# Antibody mutations against Cas8c/Csd1

The target is the type I-C CRISPR-associated protein Cas8c/Csd1 from Prevotellaceae, possibly a single domain of it.

Target sequence: MNKKIKIMLDESNTNQGYLCGRLFAVLDRIQELAKEKSSIHERYMNAASATPASVFPTILNLSSHHMEKLEGKKNIYEKIKQEIIDKIPAAGFPAHLDLLDQGRFFIGYYHQRQDFFTKKEKENKK

Starting Fv, numbered sequentially along the heavy (H:) and light (L:) chains: VH: DVKLVESGGGLVKLGGSLKLSCAASGFLFNFFNMSWVRQTPEKRLELVAVIEVIDDKIYYPDTVKGRFTISRDNAQNTLYLQMSSLKSEDTALYYCARGRSPLSNILAYWGQGTTLTVSS VL: DVVMTQTPLSLPVSLGDQASISCRSSQSLLDDLGNTLLHWYLQKPGQSPKLLIYKVSNRASGVPDRFSGSGSGTDFTLKISRVEAEDLGVYFCSQDLKQPITFGGGTKLEIK

A model of the two together, with the target as the first chain:
Amino acid sequence: MNKKIKIMLDESNTNQGYLCGRLFAVLDRIQELAKEKSSIHERYMNAASATPASVFPTILNLSSHHMEKLEGKKNIYEKIKQEIIDKIPAAGFPAHLDLLDQGRFFIGYYHQRQDFFTKKEKENKK
Amino acid sequence: DVKLVESGGGLVKLGGSLKLSCAASGFLFNFFNMSWVRQTPEKRLELVAVIEVIDDKIYYPDTVKGRFTISRDNAQNTLYLQMSSLKSEDTALYYCARGRSPLSNILAYWGQGTTLTVSS
Amino acid sequence: DVVMTQTPLSLPVSLGDQASISCRSSQSLLDDLGNTLLHWYLQKPGQSPKLLIYKVSNRASGVPDRFSGSGSGTDFTLKISRVEAEDLGVYFCSQDLKQPITFGGGTKLEIK
Repeated sequence: MNKKIKIMLDESNTNQGYLCGRLFAVLDRIQELAKEKSSIHERYMNAASATPASVFPTILNLSSHHMEKLEGKKNIYEKIKQEIIDKIPAAGFPAHLDLLDQGRFFIGYYHQRQDFFTKKEKENKK
Repeated sequence: DVKLVESGGGLVKLGGSLKLSCAASGFLFNFFNMSWVRQTPEKRLELVAVIEVIDDKIYYPDTVKGRFTISRDNAQNTLYLQMSSLKSEDTALYYCARGRSPLSNILAYWGQGTTLTVSS
Repeated sequence: DVVMTQTPLSLPVSLGDQASISCRSSQSLLDDLGNTLLHWYLQKPGQSPKLLIYKVSNRASGVPDRFSGSGSGTDFTLKISRVEAEDLGVYFCSQDLKQPITFGGGTKLEIK
């Protein structure tokens, strides 16, 4: 059975907390693949889940440099990153997330992270 | 609502200088790529300068490189274009434009423009 | 620089007609991610340009579905299925694959 059935990333979800959580997962994964010793989720996750506007410019800038170190996976993660960013509202990242949207941040984070490891069929077609 | 308002245009002599401003509101200013685009009297659209979110990277086409400087003031939510050594070819309507999303150069938001006329 | 060539320069129509505008680029506009970075703008009389279509076929916010874009490689088309008075103005194609961002020379859509 395809493990996708148990955990389902909601790619159409435009909730700001969910989107920020998904984006954070992508940027953290890019750092992992670039083999950086420090961890974005250890340094920035609390701030990203509560005050996204205060940290995402920094994390996006770091990720652009980590992306240059990726060998065979660059385009996959760049495409996912662009898809999420294209859904950010015209005003940009939220200055803060209320408690419900902080919860949706963590749901978006874990949904996106699981998707990296359970989407083999999707990778073959895209 | 995203709003961009250019100002500072006017009549300037050949070889002169002028600084344009673009007041921005309705968005987190330093999270988006910003551009200056001009429209010539012949109605052609030409990029003048881009400043990007990543590393504050700046691009100038050869026609203005060395003469024009794009900058921004995040505390004032204002984009600038400092122009010097002005030529007759610089006569145009100058627009401020913002990318559609944070890393995009797809110009989704434009101001009303401000006119520069360079006279002999 | 990437050269963008539009035809026709002027397109007279009657209201309710279908209109078709062509844009050709001097090189492919396909990026490494599979996106084709060709965009359309409309400049109505006395107004600034407004984004109409991005990445060939995606309508910008608030753009009616009578506007459609198509094409690939170097050859692109904007179609308006039923021209309305508010559609009149100058249409520009543009690319942002390579700096500098460049624009076509424009196509003026006007009433016969």

All structures and binding effects here come from computation, not experiment.

## L:N35D

Is L:N35D predicted to out-bind the starting design, our initial reference? No, it falls short. In CDR-L1, L:Asn35 hydrogen-bonds to the target's Gln82, whereas aspartate holds no steady contact. Losing the amide's hydrogen-bond donor may be the reason.

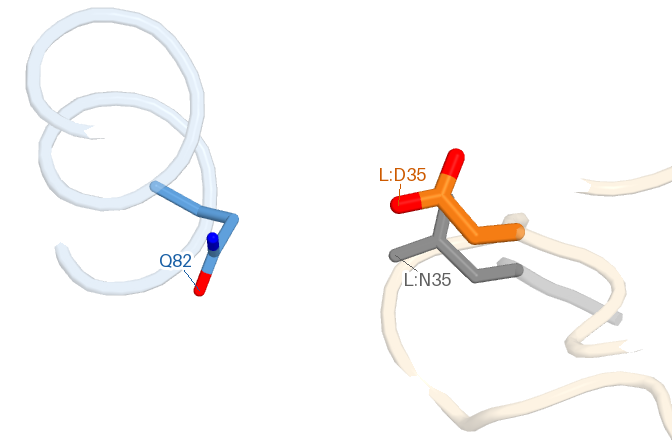
L:N35D beside target Gln82, with the old side chain gray, the new one orange and target residues blue. Only one of the repeated predictions is pictured each time, with dashes for its possible hydrogen bonds; the text goes by what most predictions agree on, which may be fewer bonds.

## L:D32Y

Is predicted binding preserved, improved or reduced following L:D32Y? Preserved. This CDR-L1 residue keeps its backbone hydrogen bond to target Asn75, and the ring adds packing against Lys74 and Asn75, apparently for little benefit.

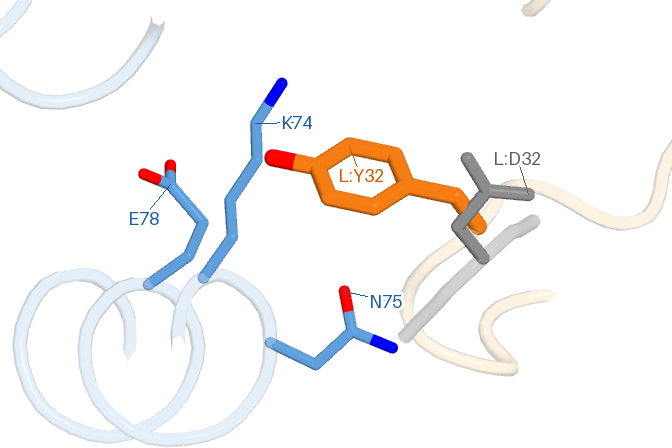
L:D32Y with target Lys74, Asn75 and Glu78.

## H:D55G

How does H:D55G affect modelled binding? Unfavourably. H:Asp55, in CDR-H2, hydrogen-bonds to target Asn61 and His65. Glycine retains only the backbone bond to Asn61, and its flexibility may also loosen the loop.

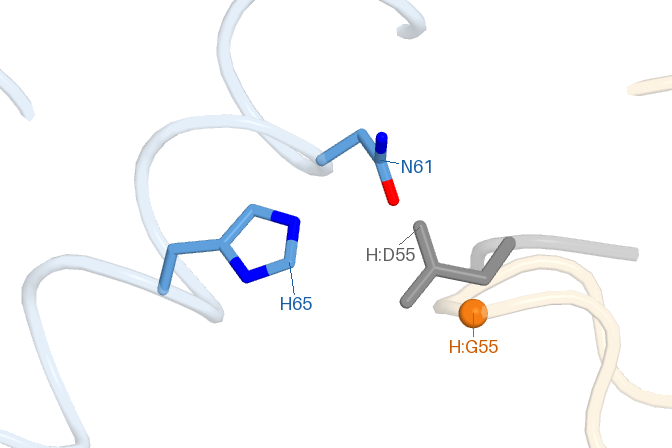
H:D55G with target Asn61 and His65.

## H:I54Q

Can the H:I54Q variant beat the reference in predicted binding? No, it does worse. H:Ile54, in CDR-H2, rests against Asn61 and Ser64 on a target helix, while glutamine keeps only Ser64. A flexible polar side chain may fit less snugly.

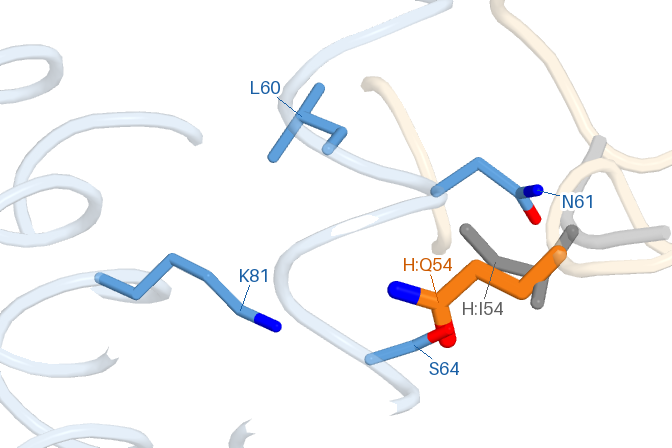
H:I54Q with target Leu60, Asn61, Ser64 and Lys81.

## H:Y109P

Does H:Y109P maintain, raise or lower expected binding? It lowers it sharply. H:Tyr109, in CDR-H3, only grazes target Ala90, yet with proline the complex cannot be modelled reliably. Proline restricts the backbone and lacks an amide hydrogen, so it may distort the loop.

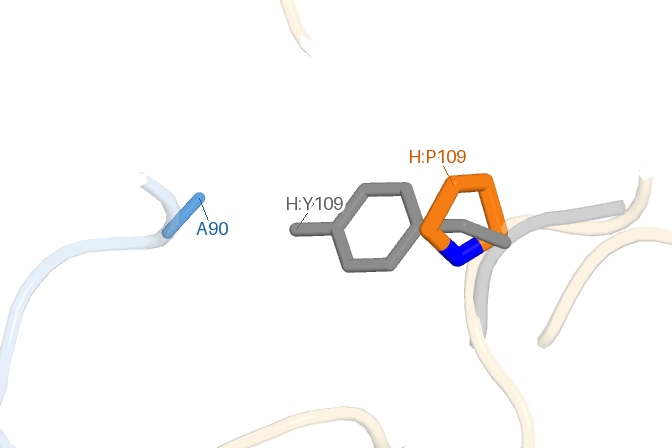
H:Y109P with target Ala90.

## H:G26R

What does H:G26R do to computed binding? It improves it, and this variant becomes the reference. Glycine and arginine alike merely brush target Ala91 from CDR-H1. Elsewhere, H:Pro102 gains packing on target Phe93, while L:Asn35 loses its bond to Gln82. Any benefit therefore seems indirect.

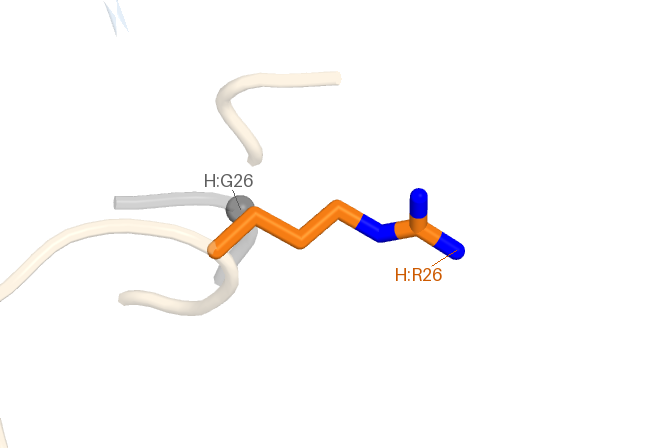
H:G26R, with no target residue close enough to draw.

## H:F31Q

Is H:F31Q expected to bind better than the reference? Yes, and it is carried forward. In CDR-H1, H:Phe31 packs against target Ala53, Phe56, Pro57 and Phe93. Glutamine lies against Gly92 and Phe93 and hydrogen-bonds to the Phe93 backbone. Pairing with this loop's main chain, which a phenyl ring cannot do, plausibly outweighs the lost hydrophobic contact.

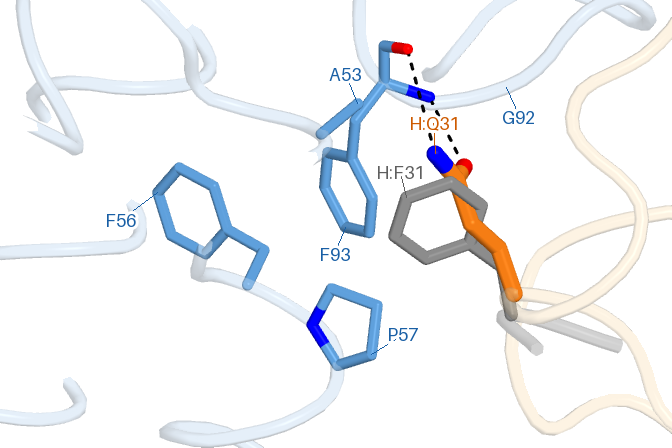
H:F31Q with target Ala53, Phe56, Pro57, Gly92 and Phe93.

## L:D32F

Following L:D32F, is modelled binding preserved, improved or reduced? Preserved, so the reference stands. Phenylalanine trades the backbone bond to target Asn75 for packing on Asn75 and Glu78, and L:Leu33 reaches Lys79. As with tyrosine, a ring against these polar residues seems to offer no net advantage.

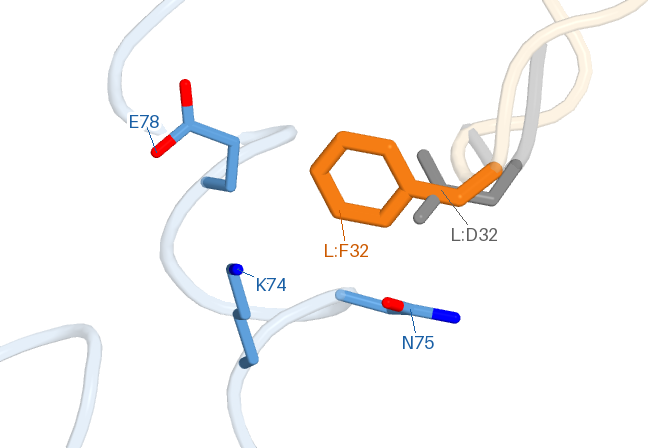
L:D32F with target Lys74, Asn75 and Glu78.

## H:I54M

What is the predicted effect of H:I54M? Binding suffers. Methionine keeps isoleucine's contacts with target Asn61 and Ser64 and adds Leu60, so lost contact is not the explanation. Taken with glutamine, this suggests that a compact, branched side chain suits the site better than a long, flexible one.

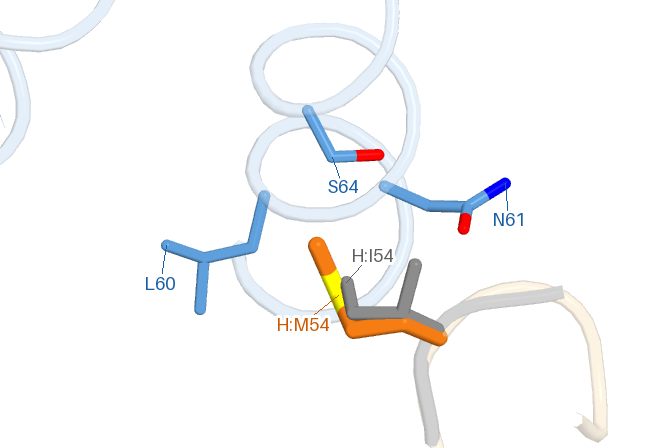
H:I54M with target Leu60, Asn61 and Ser64.

## H:D55G with H:Arg26 and H:Gln31 present

In this background, is H:D55G predicted to out-bind the reference? No, it falls short. Again, only the backbone bond to target Asn61 survives at this position. H:Ile54 exchanges target Ser64 for Leu60, and H:Val2 loses Ala90, consistent with a slightly shifted fit.

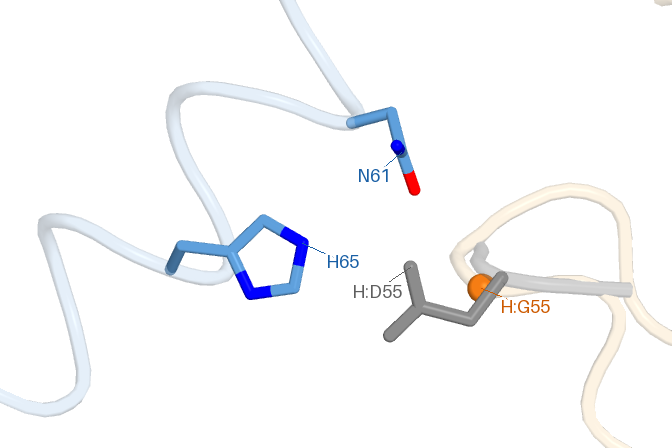
H:D55G with target Asn61 and His65.

## H:L103Y

Does computed binding hold, rise or fall with H:L103Y? It falls. Both leucine and tyrosine pack from CDR-H3 against target Leu60, so the contacts leave this unexplained. The larger ring and its hydroxyl may sit poorly in this hydrophobic patch.

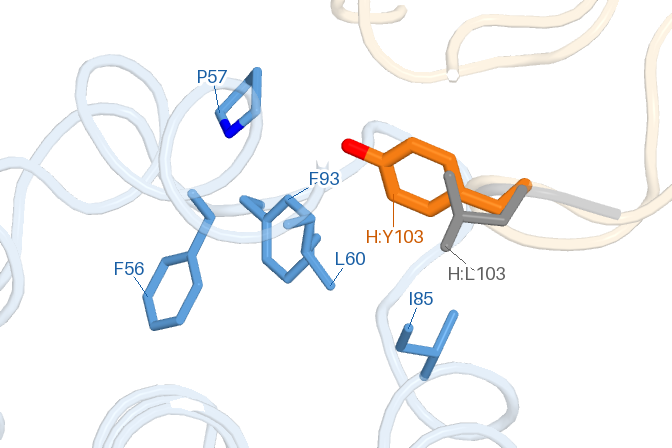
H:L103Y with target Phe56, Pro57, Leu60, Ile85 and Phe93.

## H:D55N

How does H:D55N bear on expected binding? It is essentially unaltered, and aspartate stays. Like glycine, asparagine keeps only the backbone bond to target Asn61, dropping His65, while H:Ile54 gains Leu60. The lost side-chain bonds alone therefore cannot explain glycine's cost, which may owe more to loop flexibility.

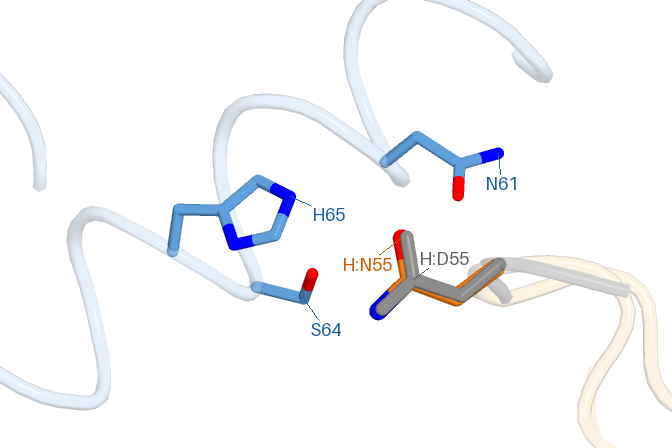
H:D55N with target Asn61, Ser64 and His65.

## H:F29I

Can H:F29I surpass the reference in modelled binding? Yes, and it becomes the new reference. Neither side chain at this CDR-H1 position steadily touches the target. However, H:Ile54 gains target Leu60 and H:Leu103 gains Ile85, while H:Phe32 loses Ala91 and H:Arg100 loses its salt bridge to Asp86. A smaller side chain may repack the antibody and reseat its loops.

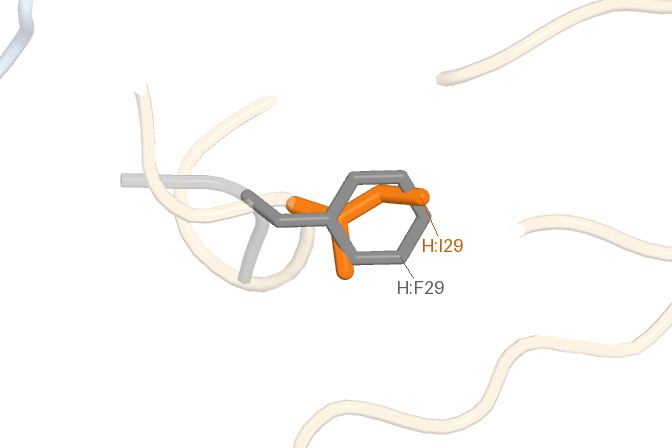
H:F29I, with no target residue near enough to show.

## L:L33H

Is expected binding preserved, improved or reduced by L:L33H? Reduced. Histidine keeps this CDR-L1 leucine's packing on target Asn75 and Glu78 and adds a hydrogen bond to Asn75. H:Arg100 regains target Asp86 and H:Leu103 gains Leu60, but L:Asn35 loses its bond to Gln82, which the reference has recovered. The cause is unclear, though partly burying a polar ring may cost more than it returns.

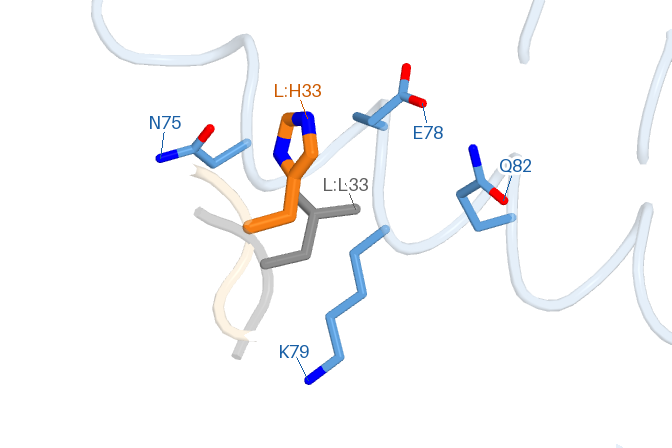
L:L33H with target Asn75, Glu78, Lys79 and Gln82.

## H:S101R

What effect does H:S101R have on predicted binding? A neutral one, so serine stays. In CDR-H3, H:Ser101 packs on target Ile85 and hydrogen-bonds to Asp86. Arginine packs on both and bonds to the backbones of Asp86 and Ile88. H:Phe32 regains target Ala91 and H:Arg100 its Asp86 salt bridge, but H:Pro102 loses Ile88 and H:Leu103 loses Ile85. These gains and losses appear to cancel.

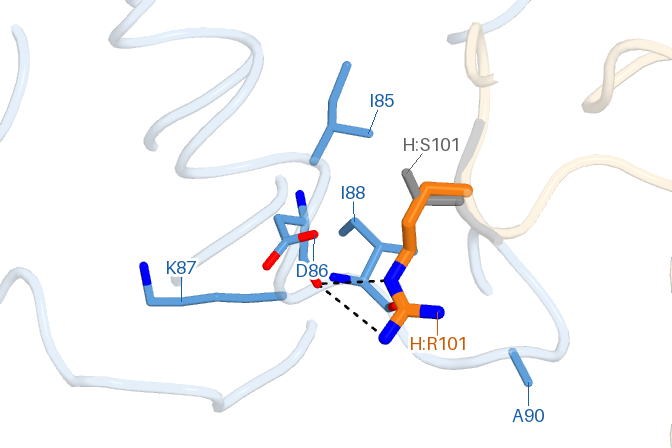
H:S101R with target Ile85, Asp86, Lys87, Ile88 and Ala90.

## What the target wants

The best design combines H:G26R, H:F29I and H:F31Q. Its interface is modelled with confidence, and its predicted binding is far better than the starting design's.

Final sequence: VH: DVKLVESGGGLVKLGGSLKLSCAASRFLINQFNMSWVRQTPEKRLELVAVIEVIDDKIYYPDTVKGRFTISRDNAQNTLYLQMSSLKSEDTALYYCARGRSPLSNILAYWGQGTTLTVSS VL: DVVMTQTPLSLPVSLGDQASISCRSSQSLLDDLGNTLLHWYLQKPGQSPKLLIYKVSNRASGVPDRFSGSGSGTDFTLKISRVEAEDLGVYFCSQDLKQPITFGGGTKLEIK

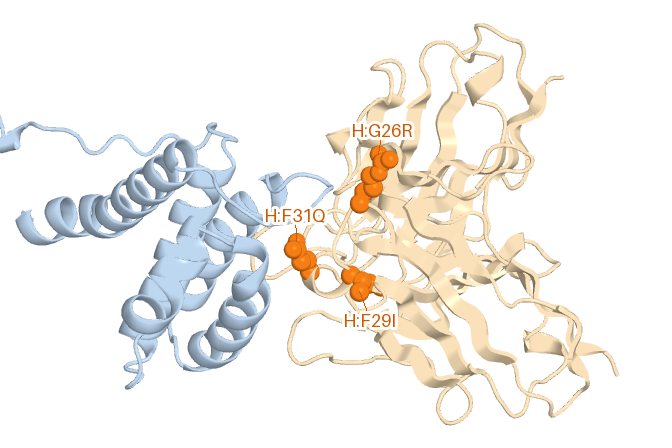
The final complex, with the target pale blue, the binder pale orange and the mutated side chains as orange spheres.

At the target loop from Ala90 to Phe93, the predictions favour backbone hydrogen bonds from H:Gln31 and H:Arg98, flanked by packing from H:Val2, H:Phe27 and H:Phe32. Nearby, they favour H:Arg26 and H:Ile29, probably for indirect reasons.

Against the helix bearing target Leu60 to His65, they favour branched H:Ile54, with aspartate or asparagine at H:55. Target Ile85 is covered by H:Ser101, H:Pro102 and H:Leu103, and Asp86 pairs with H:Ser101 and L:Lys55. In CDR-L1, the preferences are an amide at L:35 for target Gln82 and leucine at L:33 for Asn75 and Glu78.

Aromatics at L:32 and arginine at H:101 are tolerated without predicted gain. The models argue against glutamine or methionine at H:54, glycine at H:55, tyrosine at H:103, histidine at L:33, aspartate at L:35 and, above all, proline at H:109.